The target was dTDP-4-dehydrorhamnose reductase from the Parcubacteria group.

Target sequence: MKILITGGSGMLGYEFDSNRFDHEFIKPSHREMDVTNISQIESILKKYQPDAVINAAAIINIDKCEEEKGFCFGVNRDGVKNILEAIKSTGLKNVKFIQVSSSEVFGRLKEGEYEIEGYSEEDEPRPVTNYQKSKYDAEKILEKFAENNPSLIGGSYIARAGWLYGKGRRSFVDFMYEDLQREEEVIIASDQWRSPTSAEFFASSVISLLDDSRENGIYHIVDEVKSGEATPKDVVEEIQRFLNESAKAKIKEVYRKDIFKTPRAPSNVLKNTKLQSQYWRESLRQYLNSIKI

Starting minibinder sequence: MKLEDMPLEEQRKVLIRRIRSIQSPKGRLSDWMVEILESGDHSLGEDLLFAHGVYEIYSKELPEVIEQAIRVWDELGY

Structure prediction before any mutation:
């Protein structure tokens, strides 16, 4: 297939590689294809005539989303609408569409509202912040458009990501891998539950949705966690175990409110009920082996 | 010329140089933020905000230059 990827310069975009998958990947820069500019989208769609679109373009700075609501919704929600309308206006047919979404859609910021055991694909999102709402609105726009336009959208998939790490961009995992060896102390937020997930697994799973022509719907594409997992402490302790004698730092625990200006959901744990997944500790060890010097 | 009067890409370059000149209060926090800011990868926004929050805990100073850089970086990514 010829697959168009928005936001393709980032961590996920690295994983979509013709050397790994038997597909052609088109990764326009933001300058070439701004999702807020429907004319640019139409030009790209006319030029390449893609069989599938993976929309990973997003504003993910949660604090910016609270400060600049119009900017946030313009990219995250209206960007999806613009792409779908451009598919219609350029006359493309039978396009498979993947919307990259987020575990943040579950929201539930207050005590008694959230579930540390996590959320399945059947659980109802309850977004609170502008970021959360913008991502959830994007999901609903895709679902409604695909239902109303079955000849245009040949497959519609909402791929909710957890807490990604990968070689495409160094992130929390990579920085902690270094600082555990160099520092006396590292800080983590102890009141967060997440689904640590390999970007390699996320990308492979997204491609499998397209290759297997899976049923339309929502997919929680995360590595498996057990009851009470996974906190940043769990992740850092797993890195400590990998490093063994090389790990020098102690873990200092703080609250998420001490780190972040805009409230974050305490739990973003996802349950993957539809796809095969690997235990998160095994995935993390495989990644650490791939980056160790 | 005032920083705010420059084109956004020039503002980003100036702010990154200023961040490089400040000593990280703990670990490689300044280097992490610079690496993310230079990459232009907006998918790392949460990592950037985490590093910023940890920086504030250790420094006890709120480095306006970092907040300015984040704002300019966000505007360029759109």
């Amino acid at each position: 297939m010829k697959i168009l990827i928005t936001g393709g310069s980032g961590m996920l975009g690295y994983e979509f590689d013709s050397n790994r998958f038997d597909h052609e990947f088109i990764k326009p820069s933001h300058r070439e294809m701004d999702v807020t500019n429907i004319s640019q989208i139409e030009s790209i769609l006319k030029k390449y005539q893609p069989d599938a679109v993976i929309n990973a373009a997003a504003i993910i700075n949660i604090d910016k989303c609270e400060e600049e609501k119009g900017f946030c919704f313009g990219v995250n929600r209206d960007g999806v609408k613009n792409i779908l309308e451009a598919i219609k206006s350029t006359g493309l047919k039978n396009v498979k569409f993947i919307q990259v979404s987020s575990s943040e859609v579950f929201g539930r910021l207050k005590e008694g509202e959230y579930e540390i055991e996590g959320y399945s694909e059947e659980d109802e999102p309850r977004p609170v912040t502008n970021y959360q709402k913008s991502k959830y609105d994007a999901e609903k726009i895709l679902e409604k458009f695909a239902e109303n336009n079955p000849s245009l959208i040949g497959g519609s998939y909402i791929a909710r990501a957890g807490w990604l790490y990968g070689k495409g961009r160094r992130s929390f995992v990579d920085f902690m891998y270094e600082d555990l060896q160099r520092e006396e102390e590292v800080i983590i937020a102890s009141d967060q539950w997440r689904s640590p997930t390999s970007a390699e697994f996320f990308a492979s799973s997204v491609i499998s949705l397209l290759d297997d022509s899976r049923e339309n719907g929502i997919y929680h594409i995360v590595d498996e966690v057990k009851s009470g997992e996974a906190t940043p402490k769990d992740v850092v302790e797993e890195i400590q175990r990998f490093l063994n004698e090389s790990a020098k730092a102690k873990i200092k625990e703080v609250y998420r409110k001490d780190i972040f200006k805009t409230p974050r959901a305490p739990s973003n744990v996802l349950k993957n009920t539809k796809l095969q997944s690997q235990y998160w500790r095994e995935s993390l060890r495989q990644y650490l082996n791939s980056i160790k010097i | 010329m005032k920083l705010e009067d420059m084109p956004l890409e020039e503002q980003r370059k100036v702010l990154i140089r200023r961040i490089r000149s400040i000593q990280s209060p703990k670990g490689r926090l300044s280097d992490w933020m610079v690496e993310i800011l230079e990459s232009g990868d907006h998918s790392l926004g949460e990592d950037l905000l985490f590093a910023h929050g940890v920086y504030e805990i250790y420094s006890k100073e709120l480095p306006e230059v970092i907040e300015q850089a984040i704002r300019v970086w966000d505007e360029l990514g759109y």

All structures and binding effects described here came from computation rather than measurement.

## Mutant 1: position 58

The first substitution was Y to S at position 58, in the binder's second helix, where the tyrosine hydrogen-bonded to target E185 and lay against I187. The modelled interface deteriorated sharply, and the starting design was kept. The mutant could not be placed reliably on the target. Serine retains a hydroxyl, but was probably too short to reach E185 or cover I187.

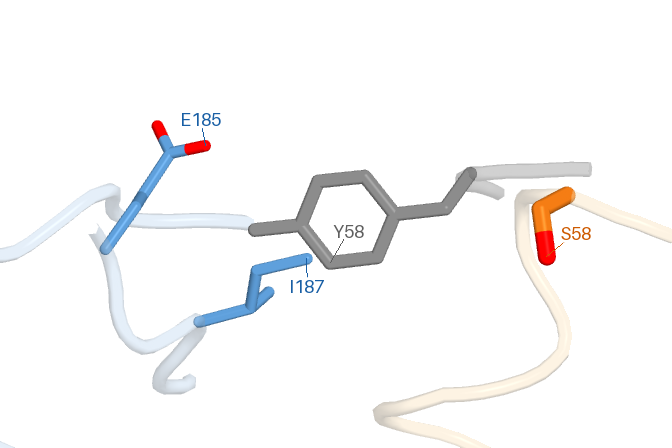
Y to S at position 58, with the old side chain in gray, the new one in orange, and target E185 and I187 in blue. Only one of the repeated predictions is pictured each time, with dashes for its possible hydrogen bonds; the text follows the consensus of the predictions, so the two can differ.

## Mutant 2: position 47

In the same helix, D to E at position 47 lengthened an aspartate that touched target S171 and hydrogen-bonded to the backbone of F172. This was predicted to be very damaging and was dropped. No dependable binding mode emerged. Since the charge was unchanged, the extra methylene may have pushed the carboxylate out of register with that backbone.

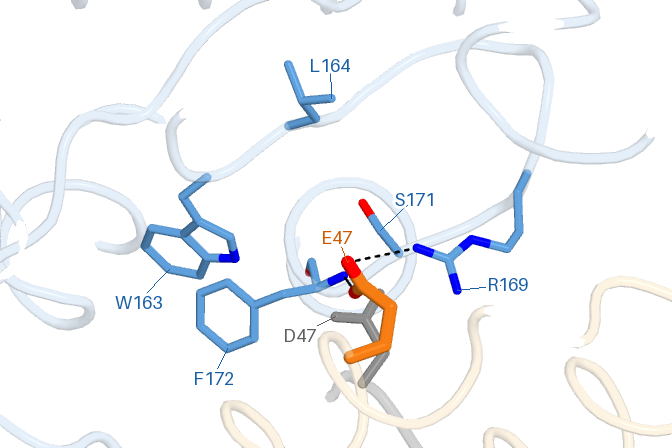
D to E at position 47, with target W163, L164, R169, S171 and F172.

## Mutant 3: position 32

Binder W32, in the first helix, rested against target F175 and D179. With W to F at position 32, the modelled interface deteriorated, so tryptophan stayed. The mutant's placement was uncertain, but a plausible reading is that the smaller phenyl ring could not cover the surface that the indole had.

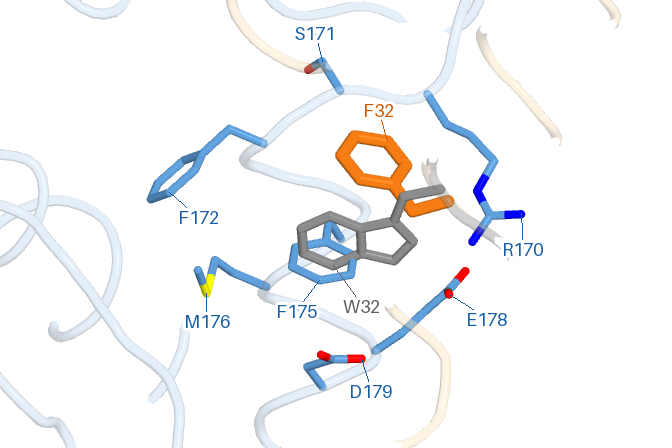
W to F at position 32, with target R170, S171, F172, F175, M176, E178 and D179.

## Mutant 4: position 36

One turn along, I to W at position 36 replaced another residue touching target F175. The substitution was predicted to be severely damaging and was not kept. With no trustworthy arrangement to inspect, I could only suspect that the indole was too bulky for the space isoleucine had filled.

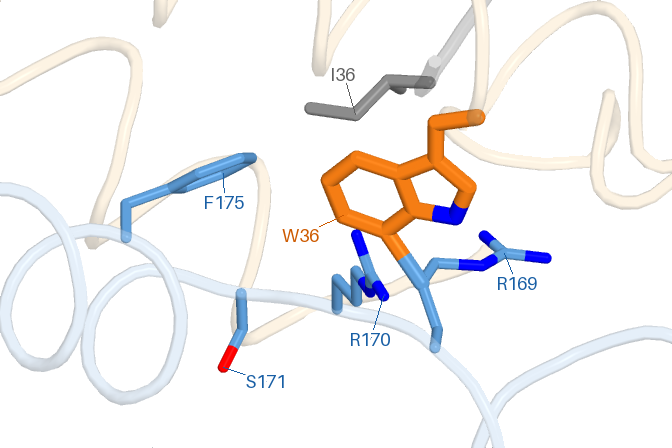
I to W at position 36, with target R169, R170, S171 and F175.

## Mutant 5: position 77

In the binder's C-terminal loop, G to N at position 77 replaced a glycine that only grazed target H30. It was predicted to be tolerated, without advantage, and the starting design remained the best so far. The asparagine found no lasting partner, although binder Y78 gained a hydrogen bond and packing with target D34. Those additions brought no evident benefit.

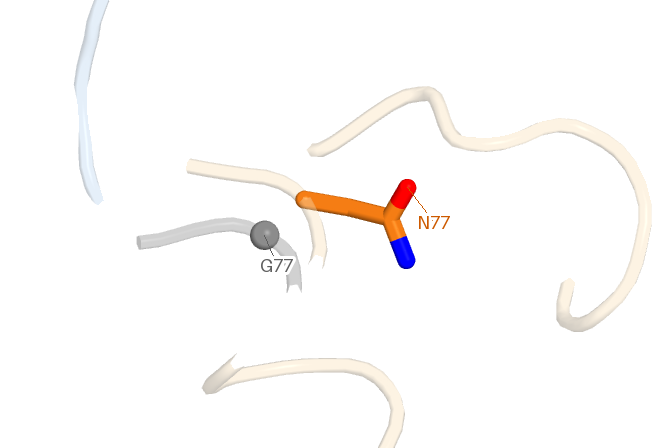
G to N at position 77, with no target residue near enough to be drawn.

## Mutant 6: position 32

W to A at position 32 cut the side chain lying against target F175 and D179 down to a methyl group. A large deterioration of the modelled interface followed, and alanine was discarded. The binder had no well-defined position on the target, probably because a methyl could replace little of the indole's packing.

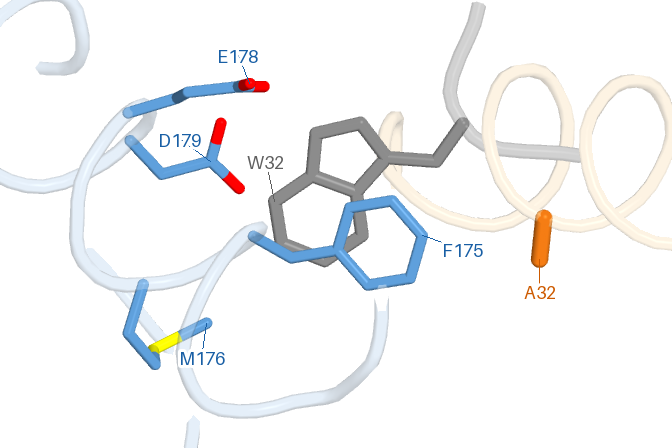
W to A at position 32, with target F175, M176, E178 and D179.

## Mutant 7: position 52

H to N at position 52 altered a second-helix residue that had no persistent contact with the target. The change was predicted to be highly damaging, so histidine was retained. The mutant gave no reliable complex, and the contacts did not explain why. An effect on the binder's own fold was one possibility.

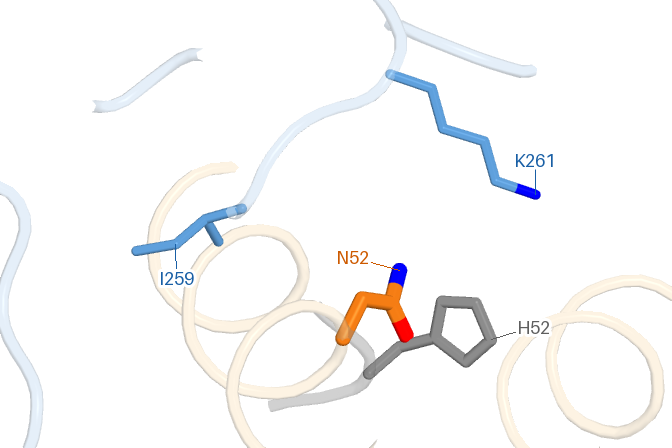
H to N at position 52, with the mutant overlaid on the earlier design's pose beside target I259 and K261.

## Mutant 8: position 27

G to Y at position 27 put an aromatic ring into the first helix, where glycine had just brushed target E183. The modelled interface deteriorated greatly, and the substitution was set aside. How this mutant would sit was unresolved. Tyrosine may have crowded a spot where the helix approached the target closely.

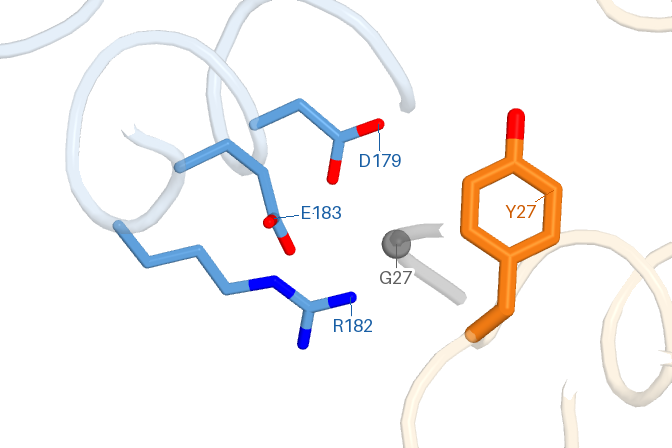
G to Y at position 27, with target D179, R182 and E183.

## Mutant 9: position 32

W to Y at position 32 exchanged the indole on target F175 and D179 for a phenol. This was predicted to be strongly damaging, leaving the starting design in place. No convincing docking arrangement was found. Taken with phenylalanine and alanine, the result suggested that the site needed tryptophan's size and shape. Tyrosine may have fared worse than phenylalanine because its hydroxyl was costly to bury.

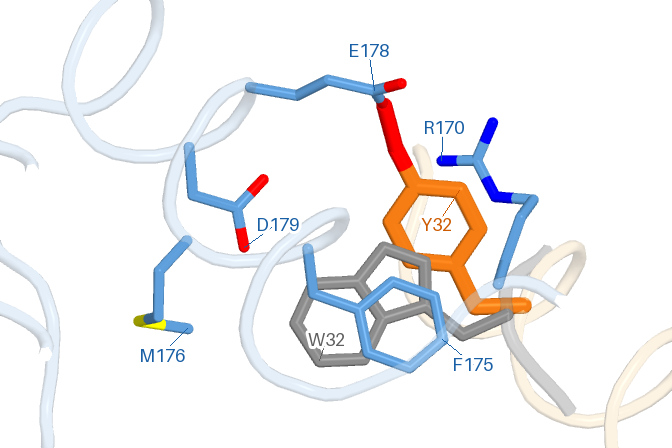
W to Y at position 32, with target R170, F175, M176, E178 and D179.

## Mutant 10: position 25

P to V at position 25 replaced a first-helix proline that made no consistent target contact. The modelled interface improved greatly, and this became the best design so far.

Valine itself only skimmed target D179 and E183, but the binder shifted. Its R17 gained packing and a salt bridge with target E184, and its R18 a salt bridge with target E185. In exchange, binder D41 lost its salt bridge to target R169, while binder E35 and E46 stopped packing against target R170 and I62, respectively. Proline restricts the backbone and lacks an amide hydrogen, so its removal may have let the helix settle against the target's acidic stretch.

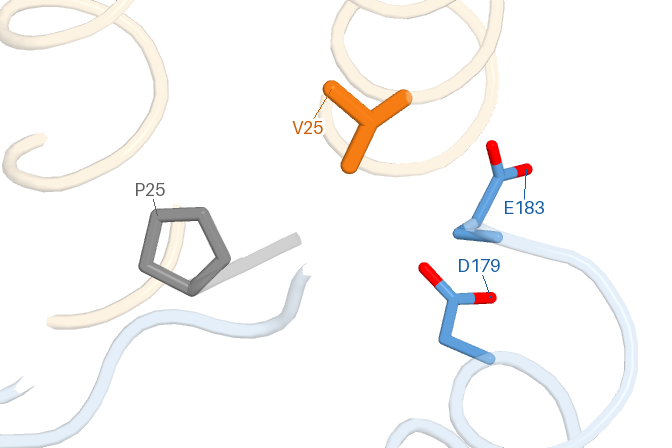
P to V at position 25, with the old binder overlaid on the new pose beside target D179 and E183.

## Mutant 11: position 49

With V25 carried forward, L to N at position 49 replaced a second-helix leucine that lay against target I62 and F260. The substitution was predicted to be advantageous and joined the best design so far.

Asparagine kept the F260 contact and added a hydrogen bond to target N61. In the binder's connecting loop, H42 formed a backbone-to-backbone hydrogen bond with target I60, and S43 packed against the same residue. Binder D41 regained its salt bridge to target R169 but gave up contacts with G10 and the M11 backbone, and binder S39 came off R169. An amide probably suited this partly polar patch better than leucine, though the loop's new contacts may also have contributed.

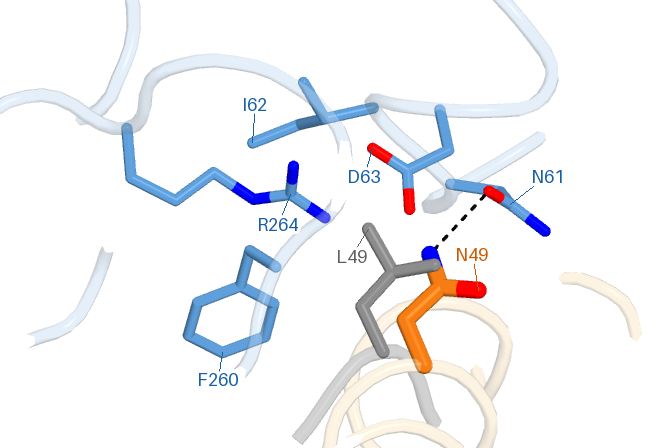
L to N at position 49, with target N61, I62, D63, F260 and R264.

## Mutant 12: position 28

R to L at position 28 was made in the design carrying V25 and N49. This first-helix arginine formed salt bridges with target E178 and D179 and packed against D179, R182 and E183, but sat near the positive charges of R170 and R182. The modelled interface deteriorated, so arginine stayed. Leucine preserved the packing and added target F175, but the salt bridges disappeared and binder W32 lost contact with target R170. The bridges apparently outweighed any repulsion.

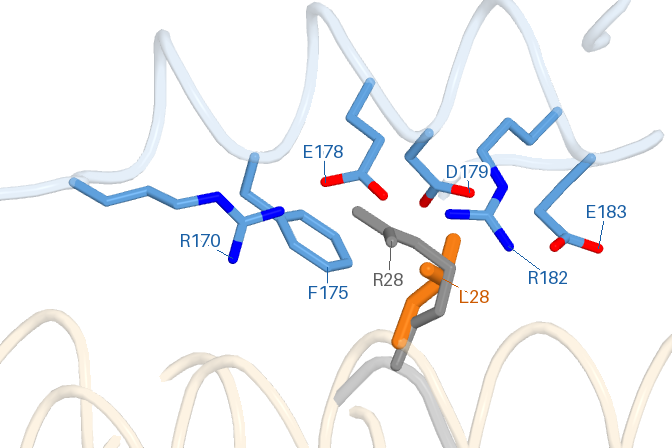
R to L at position 28, with target R170, F175, E178, D179, R182 and E183.

## Mutant 13: position 17

R to E at position 17 reversed the charge of a first-helix residue that leaned on target E184 and formed a salt bridge with it. The modelled interface was essentially unchanged, and the substitution was not carried forward. Glutamate made no stable target contact. The original bridge therefore seemed to contribute little, perhaps because water screened it.

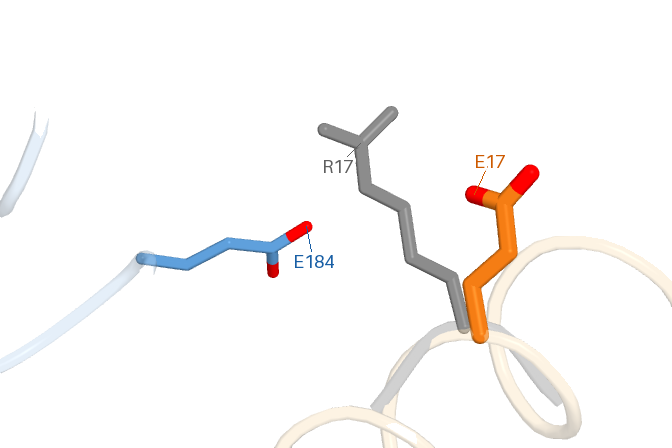
R to E at position 17, with target E184.

## Mutant 14: position 18

Next door, R to M at position 18 removed an arginine that paired with target E185 while lying near the like charge of K252. This was predicted to be damaging, and arginine was kept. Methionine did not engage the target steadily. Binder E61 gained a salt bridge to target K252, while binder W32 lost its packing against target R170. The new bridge presumably could not make up for the lost contacts.

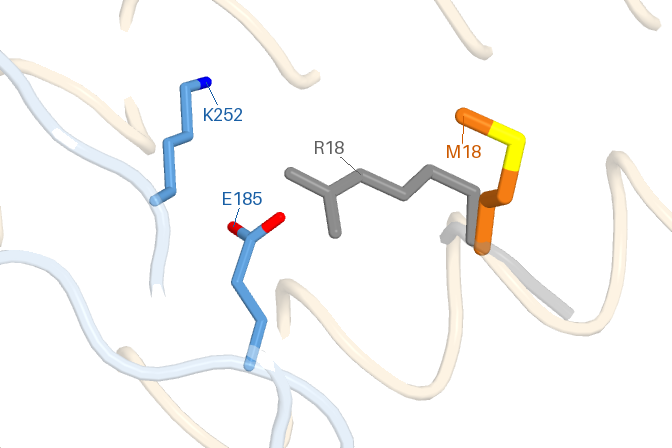
R to M at position 18, with target E185 and K252.

## What the predictions favored

The best design overall combined P to V at position 25 with L to N at position 49. Its modelled interface was greatly improved over the start and was predicted with confidence.

Final sequence: MKLEDMPLEEQRKVLIRRIRSIQSVKGRLSDWMVEILESGDHSLGEDLNFAHGVYEIYSKELPEVIEQAIRVWDELGY

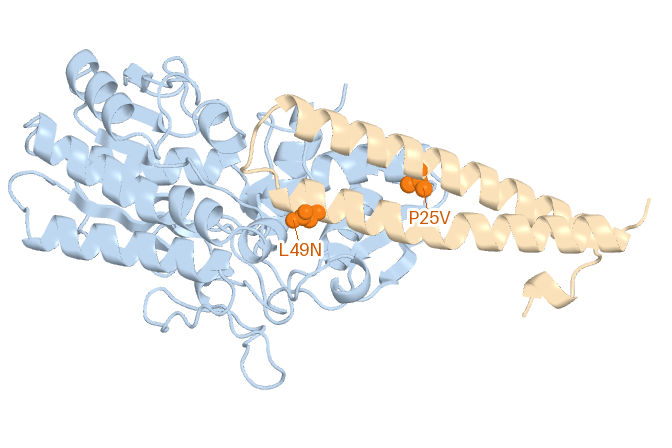
The final complex, with the target in pale blue, the binder in pale orange, and side chains that differ from the start as orange spheres.

The predictions favored aromatic packing surrounded by closely fitted polar contacts. On the binder, that meant tryptophan at 32 against target F172 and F175, tyrosine at 58 reaching E185 and I187, and a short carboxylate at 47 beside S171. Binder F50 covered target F172, M176, I259 and F260, and the backbones of binder H42, G45 and E46 bonded to target I60, although these positions were never varied.

They also favored valine over proline at binder position 25, a small amide at 49 facing target N61, and arginines at 18 and 28, the first pairing with target E185 and the second with E178 and D179. Positions 17 and 77 each tolerated the one substitution tried. The predictions argued against shrinking binder W32 or Y58, lengthening D47, placing bulky rings at 27 or 36, exchanging R18 or R28 for hydrophobic residues, and replacing H52 with asparagine.